# Fitting a minibinder to cyclic pyranopterin monophosphate synthase

A glutamine stands out among the oily side chains of one helix in bacterial cyclic pyranopterin monophosphate synthase, offering a hydrogen bond beside an open strand edge. This enzyme is the target of a 63-residue minibinder.

Target sequence: MQKDQGPLTHVDEKGAEPRMVDVGTKDVSRREAEAQARVWLPPEVAEPLREAGFMTKKGAVLTVAQIAGVMGMKMTSQLIPLCHPLAVTGCRLELTLAGDEVVISCRVSCEGKTGVEMEALTGATVAALTVYDMCKALSHDIVIREVRLMGKSGGKRDFSREKAAGGKSA

Starting binder: GNNATMEELLEILEDALEAIDALPVILGKERHVRLDSDKAVVEMSTVIFENYDDVFILDFDFK

Modelled complex:
Amino acid sequence: MQKDQGPLTHVDEKGAEPRMVDVGTKDVSRREAEAQARVWLPPEVAEPLREAGFMTKKGAVLTVAQIAGVMGMKMTSQLIPLCHPLAVTGCRLELTLAGDEVVISCRVSCEGKTGVEMEALTGATVAALTVYDMCKALSHDIVIREVRLMGKSGGKRDFSREKAAGGKSA
Amino acid sequence: GNNATMEELLEILEDALEAIDALPVILGKERHVRLDSDKAVVEMSTVIFENYDDVFILDFDFK
Repeated sequence: MQKDQGPLTHVDEKGAEPRMVDVGTKDVSRREAEAQARVWLPPEVAEPLREAGFMTKKGAVLTVAQIAGVMGMKMTSQLIPLCHPLAVTGCRLELTLAGDEVVISCRVSCEGKTGVEMEALTGATVAALTVYDMCKALSHDIVIREVRLMGKSGGKRDFSREKAAGGKSA
Repeated sequence: GNNATMEELLEILEDALEAIDALPVILGKERHVRLDSDKAVVEMSTVIFENYDDVFILDFDFK
């Protein structure tokens, strides 16, 4: 007997062929998800970046990462083979340069029959990669430490993860 | 994705960056702009601190 929840939702009961989930019987609802990424910056990167905030064109590292995150989020169905296209209604990218770490929050909203957790995760991931790319001339020791789902709502099951100390309160 | 849609979003973002860059940087004081176009509402906020974390927020509401 097979369970209907968990990691097998994109594999049919015959077991061999990946399939997109059939959402025709689900109710339309407002769906939200938030993902977080953390990018550690060695001192030779963190110090110049802090000084270059929004003060220079090259100091736009965080804004370019925000653009890339929105673009990556919109391309989720092209990057993640079993996700179908969604009509996203909102996307919020918050980046905090906290000491030696860039903390990235990507929150996505949609009206639909399937959740947006993959869109949120993709947005956070692409923003993190872009921080890396923009800073790599200063060091090859930059580390994308984690990318995690922080919460989702509007589907069958809500999920919320408590944020670490040092983040901005909502 | 639609290249024209992404190009339009990038143009709005460039306009927002120009508008926010025109605001004086005062430590601890938020700089905020909002652009409302036919494709999206875009809000951008930054706060730069001397002794606390810098915060950058980009918020899109798609039309």

The binder's third strand pairs with that edge, and the backbone of its Phe56 bonds to the glutamine, target Gln66. Its first helix rests against target Thr63, Ile67, Met71 and Lys74. All structures and binding changes here are computed, not measured. Each step makes one swap in the binder, working from the best design so far.

## Step 1: Asparagine in place of Asp21

Does this swap raise, lower or preserve predicted binding?

Prediction: It raises it, and Asn21 is kept.

Neither residue makes a steady target contact from this first-helix position. Elsewhere, binder Leu9 gains packing on target Val70 and Met71, and binder Leu10 on that same methionine, while binder Phe62 leaves target Gly90. The benefit may be indirect, through better seating of the helix.

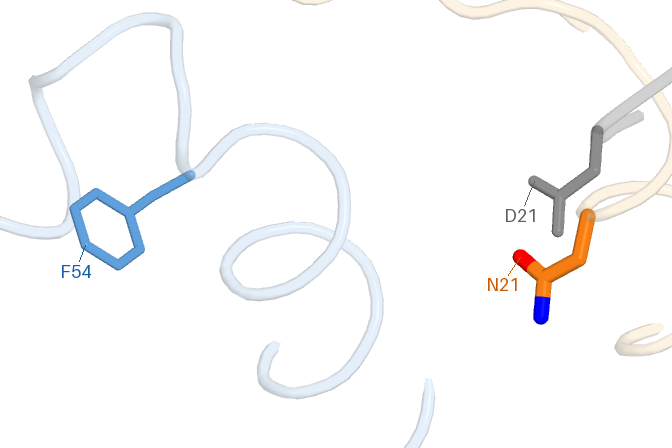
Asparagine (orange) in place of Asp21 (gray), with target Phe54 (blue). Here and below, any dashes link polar atoms that lie close in one sampled model; the description keeps to bonds found in a majority of the models.

## Step 2: Glutamine in place of Leu17

Does glutamine bring stronger modelled binding than the best design so far?

Prediction: Yes, stronger binding results, and Gln17 stays.

Both side chains pack from the first helix against target Thr63 and Ile67, and binder Met44 now reaches that isoleucine too. Glutamine preserves the packing while adding a polar tip, which plausibly suits the threonine's hydroxyl.

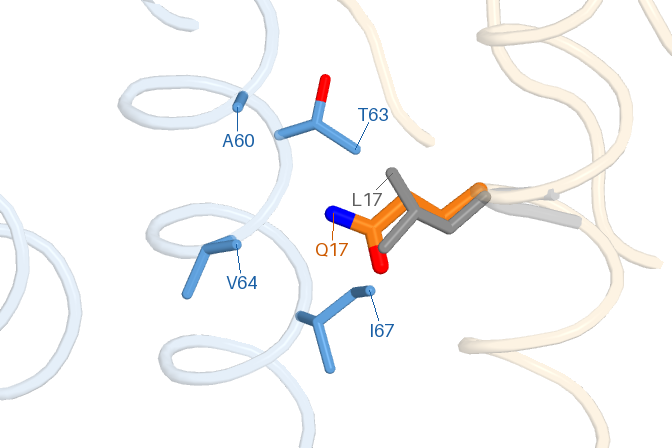
Glutamine in place of Leu17, the old binder overlaid on the new pose, with target Ala60, Thr63, Val64 and Ile67.

## Step 3: Alanine in place of Asp54

Is this variant predicted to improve on the best design so far?

Prediction: Yes, an improvement, so Ala54 is carried forward.

This third-strand position keeps its backbone hydrogen bond with target Leu97 but gives up a salt bridge to target Lys58. Binder Tyr52 gains target Arg50, and binder Asp53 trades packing on target Thr96 for a hydrogen bond to the backbone of target Gly99. Binder Val25 loses target Met55. A small side chain may let its neighbours settle in a way that outweighs the salt bridge.

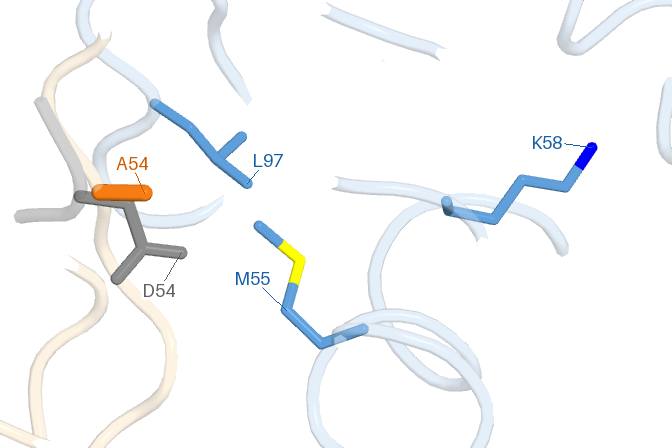
Alanine in place of Asp54, with target Met55, Lys58 and Leu97.

## Step 4: Lysine in place of Val55

Is it true that lysine would leave computed binding unaffected?

Prediction: No, binding would drop sharply. Val55 stays.

On the third strand, valine only grazes target Glu94, Leu95 and Thr96. The lysine variant has no reliable placement on the target. Valine's branched shape favors strands, so its role may be to support the pairing backbone.

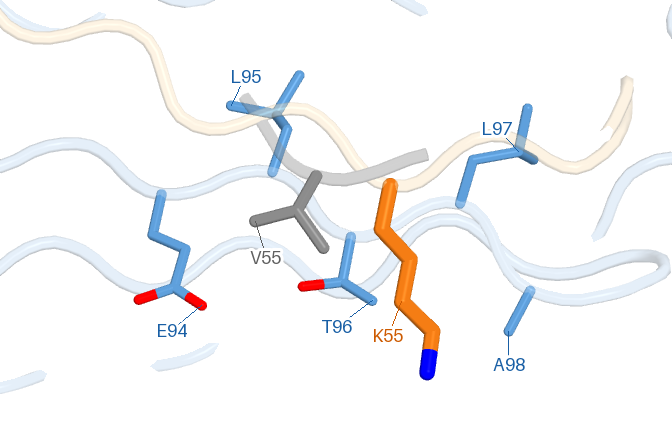
Lysine in place of Val55, overlaid on the earlier pose, with target Glu94 through Ala98.

## Step 5: Valine in place of Phe60

Is valine expected to raise, lower or preserve binding?

Prediction: It roughly preserves it, and Phe60 is retained.

The strand's backbone bond to target Cys91 persists, and valine adds packing on target Val70. Other strand contacts appear, including binder Leu58 against target Ile67, but binder Leu9 loses target Val70 and Lys74. Gains and losses may cancel.

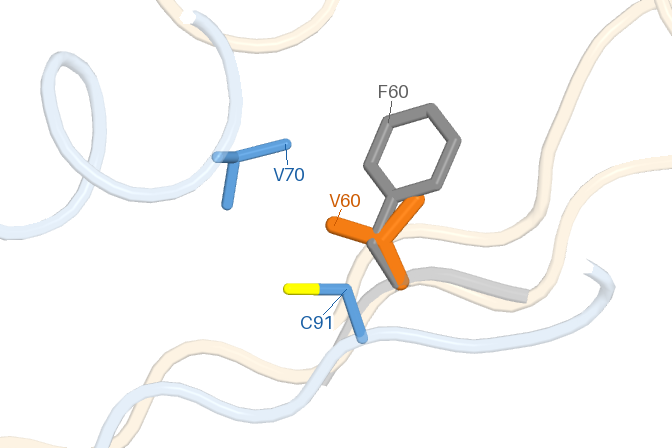
Valine in place of Phe60, with target Val70 and Cys91.

## Step 6: Isoleucine in place of Ala4

Does this swap strengthen predicted binding?

Prediction: No, binding weakens greatly. Ala4 remains.

Alanine sits in the loop before the first helix without a lasting target contact, yet the variant's pose is uncertain. The contacts do not explain this result.

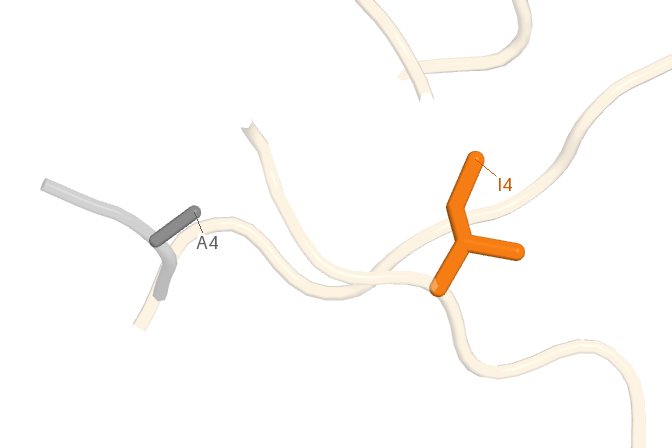
Isoleucine in place of Ala4, overlaid on the earlier pose, with no target residue near enough to draw.

## Step 7: Glutamate in place of Asn21

Is the glutamate variant a predicted improvement?

Prediction: No, it is roughly equal, so Asn21 stays.

Both residues just brush target Ala60. Since glutamate is tolerated, the gain from replacing aspartate in step 1 is unlikely to come simply from removing a negative charge.

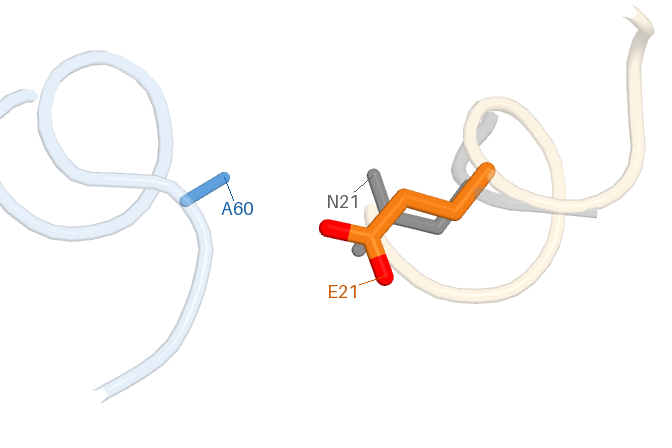
Glutamate in place of Asn21, with target Ala60.

## Step 8: Phenylalanine in place of Leu58

Would modelled binding be unaffected by this swap?

Prediction: No, it would fall steeply. Leu58 is kept.

From the third strand, leucine packs against target Gln66 and Val70. Phenylalanine keeps the glutamine contact and the backbone bond with target Leu93 but loses the valine. Binder Leu9 also loses target Val70, and binder Gln17 and Met44 lose target Ile67. The rigid ring may be too bulky for the surrounding side chains to pack closely.

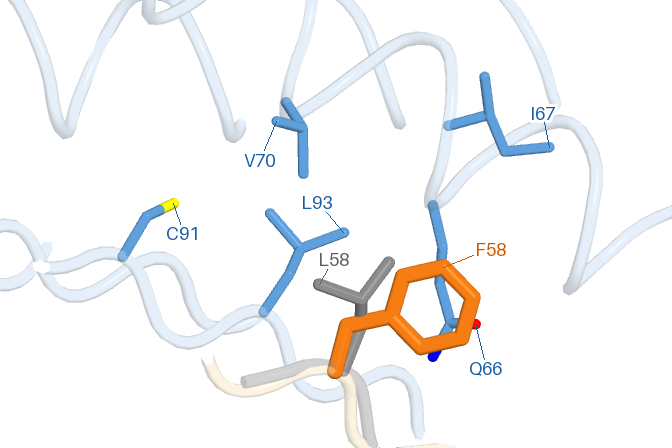
Phenylalanine in place of Leu58, with target Gln66, Ile67, Val70 and Leu93.

## Step 9: Phenylalanine in place of Ala54

Does phenylalanine here raise, lower or preserve computed binding?

Prediction: It lowers it by a wide margin. Ala54 stays.

Alanine holds target Leu97 through its backbone alone. With the ring, no dependable pose emerges, consistent with a preference for a small residue at this strand position.

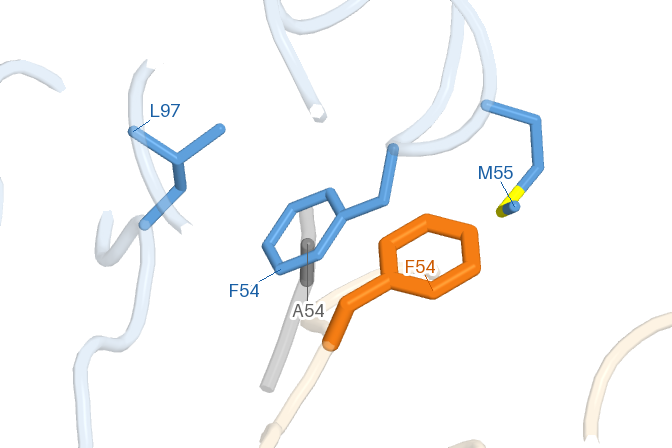
Phenylalanine in place of binder Ala54, with target Phe54, Met55 and Leu97.

## Step 10: Tryptophan in place of Leu58

Is tryptophan expected to give stronger binding than the best design so far?

Prediction: No, binding becomes much weaker. Leu58 remains.

Tryptophan keeps the backbone bond to target Leu93 and adds a hydrogen bond to its packing on target Gln66, but the pose shifts. Target Val70 loses both this position and binder Leu13, and target Ile67 again loses binder Gln17 and Met44. As with phenylalanine, bulk appears to disrupt packing, and the new bond does not compensate.

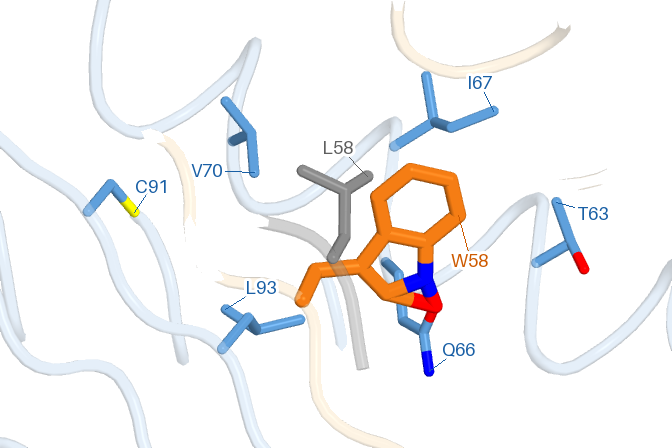
Tryptophan in place of Leu58, with target Gln66, Ile67, Val70 and Leu93.

## Step 11: Leucine in place of Phe62

Is this variant predicted to improve on the best design so far?

Prediction: No, it is a large setback. Phe62 stays.

At the strand's end, phenylalanine lies against target Lys74, Val88 and Thr89 and pairs with the threonine's backbone. The leucine variant cannot be placed with confidence, suggesting that this spot needs the ring's broad surface as well as its oiliness.

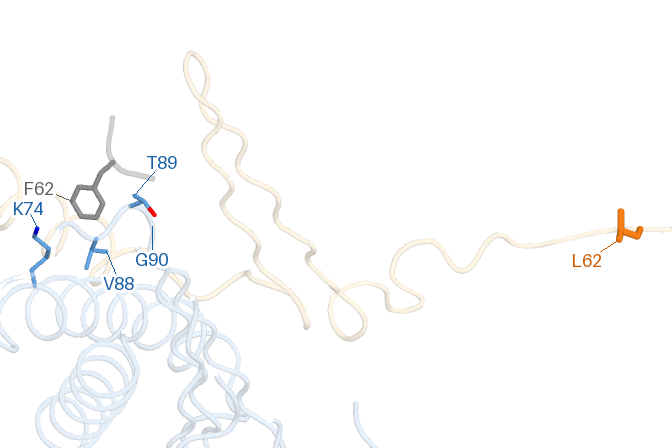
Leucine in place of Phe62, overlaid on the earlier pose, with target Lys74, Val88, Thr89 and Gly90.

## Step 12: Asparagine in place of Val55

Is it true that asparagine would leave predicted binding unchanged?

Prediction: No, binding would drop heavily. Val55 is retained.

Valine's light contact with target Glu94, Leu95 and Thr96 gives way to an uncertain pose. Like lysine, asparagine is polar and less inclined to form strands, which supports a structural role for valine.

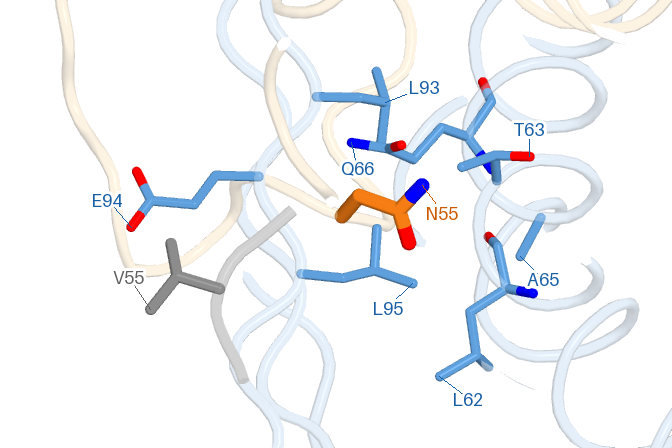
Asparagine in place of Val55, overlaid on the earlier pose, with target residues including Gln66, Glu94 and Leu95.

## Step 13: Phenylalanine in place of Tyr52

Does this swap raise, lower or preserve modelled binding?

Prediction: It lowers it greatly, so Tyr52 stays.

Early in the third strand, tyrosine rests against target Arg50, Ala52 and Met55. Removing just its hydroxyl leaves no trustworthy pose. The polar tip may matter, but it has no identified hydrogen bond with the target, so the cause is unclear.

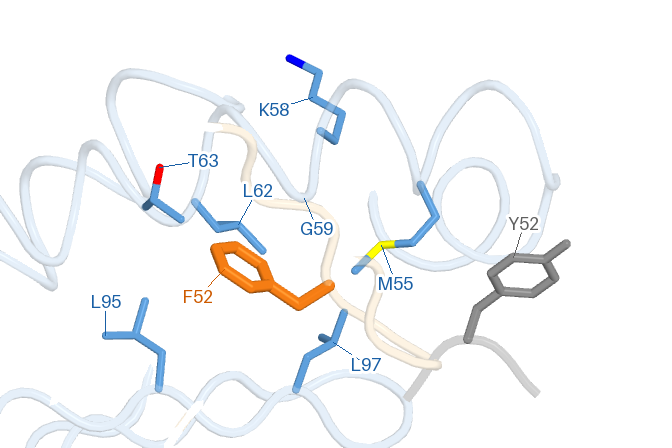
Phenylalanine in place of Tyr52, overlaid on the earlier pose, with target residues including Met55, Lys58 and Leu97.

## Step 14: Asparagine in place of Ile57

Does asparagine here bring stronger computed binding?

Prediction: No, binding weakens severely. Ile57 is kept.

Isoleucine packs across the paired strands against target Arg92 and Glu94, whereas the variant finds no convincing placement. Charged side chains have carbon stems, which probably suit an oily, strand-favoring neighbour better than a short amide.

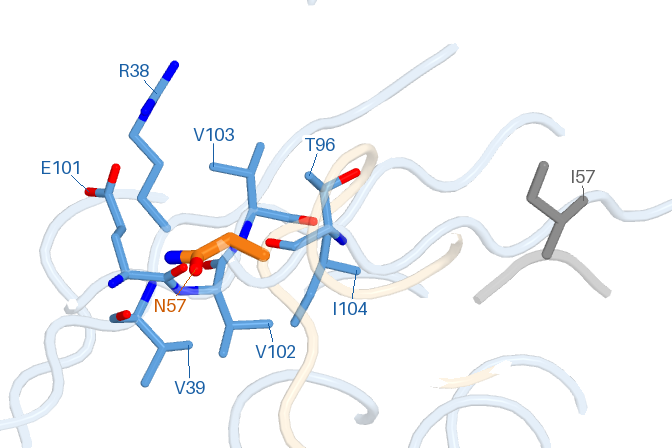
Asparagine in place of Ile57, overlaid on the earlier pose, with target residues including Arg38, Thr96 and Val103.

## Step 15: Leucine in place of Met6

Is the leucine variant expected to be an improvement?

Prediction: No, it is far worse. Met6 remains.

From the first helix, methionine spans target Met71, Lys74 and Met75. Leucine reaches only the last of these. Both are hydrophobic, so methionine's length and flexibility likely make the difference.

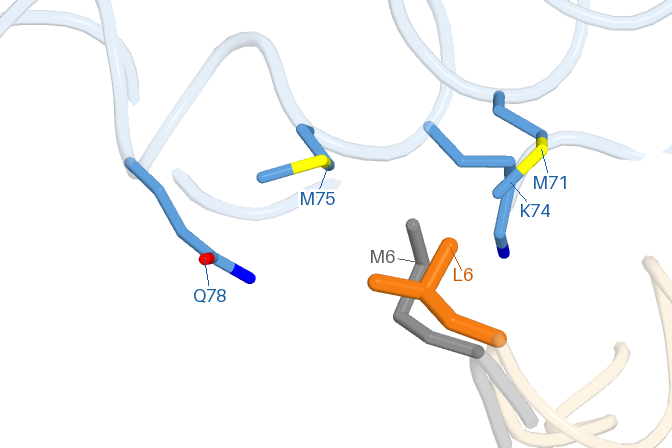
Leucine in place of Met6, with target Met71, Lys74, Met75 and Gln78.

## Step 16: Lysine in place of Ala54

Would lysine here leave predicted binding unaffected?

Prediction: No, binding would fall a long way. Ala54 stays.

Lysine keeps the backbone bond with target Leu97, packs against that residue and bonds to the backbone of target Leu49. Binder Val55 and Phe60 gain contacts too. However, binder Leu9 loses target Val70 and Met71, and binder Leu13 loses the same valine. The strand's gains seem to come at the expense of more valuable helix packing.

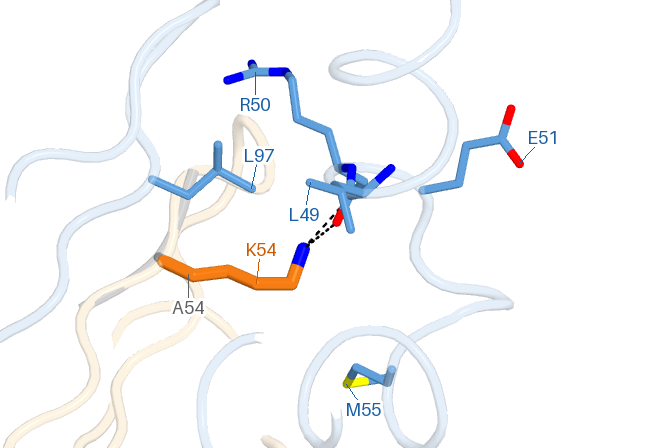
Lysine in place of Ala54, with target Leu49, Arg50, Met55 and Leu97.

## The resulting design

The best design overall comes from step 3 and carries Gln17, Asn21 and Ala54. It is predicted to bind far better than the start, with a confidently modelled interface.

Final binder: GNNATMEELLEILEDAQEAINALPVILGKERHVRLDSDKAVVEMSTVIFENYDAVFILDFDFK

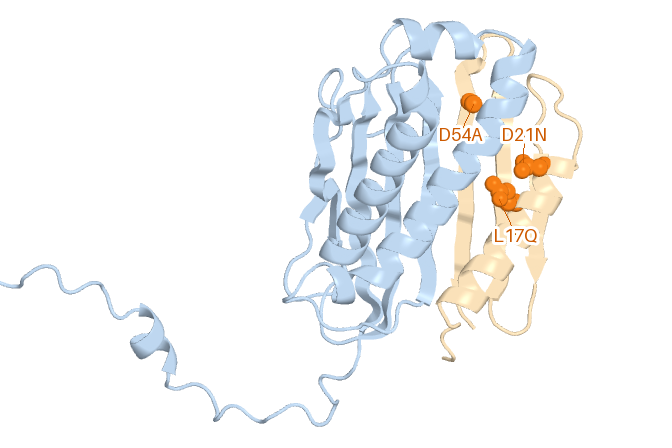
The whole final complex, target pale blue and binder pale orange, with side chains that differ from the start as orange spheres.

## What this target wants

The predictions favor a binder strand that pairs with the target backbone from Thr89 to Leu97. Along the binder strand, they favor tyrosine at 52, small alanine at 54, branched hydrophobic residues at 55 and 57, leucine at 58 and an aromatic ring at 62. Position 60 accepts phenylalanine or valine. Binder Phe56 packs against the target's helical surface and binder Asp59 forms a salt bridge with target Arg92, though neither is varied here.

On the binder helix, the predictions favor flexible methionine at 6, alongside the leucines at 9, 10 and 13 that cover the patch around target Val70 and Met71. Glutamine suits binder position 17, hydrogen bonding to target Thr63 in the final model, while asparagine or glutamate serves at 21.

The computed results argue against rings at binder position 58, large side chains at 54, polar residues at 55 or 57, and isoleucine at 4. They also caution against adding a hydrogen bond at the cost of packing on target Ile67, Val70 and Met71.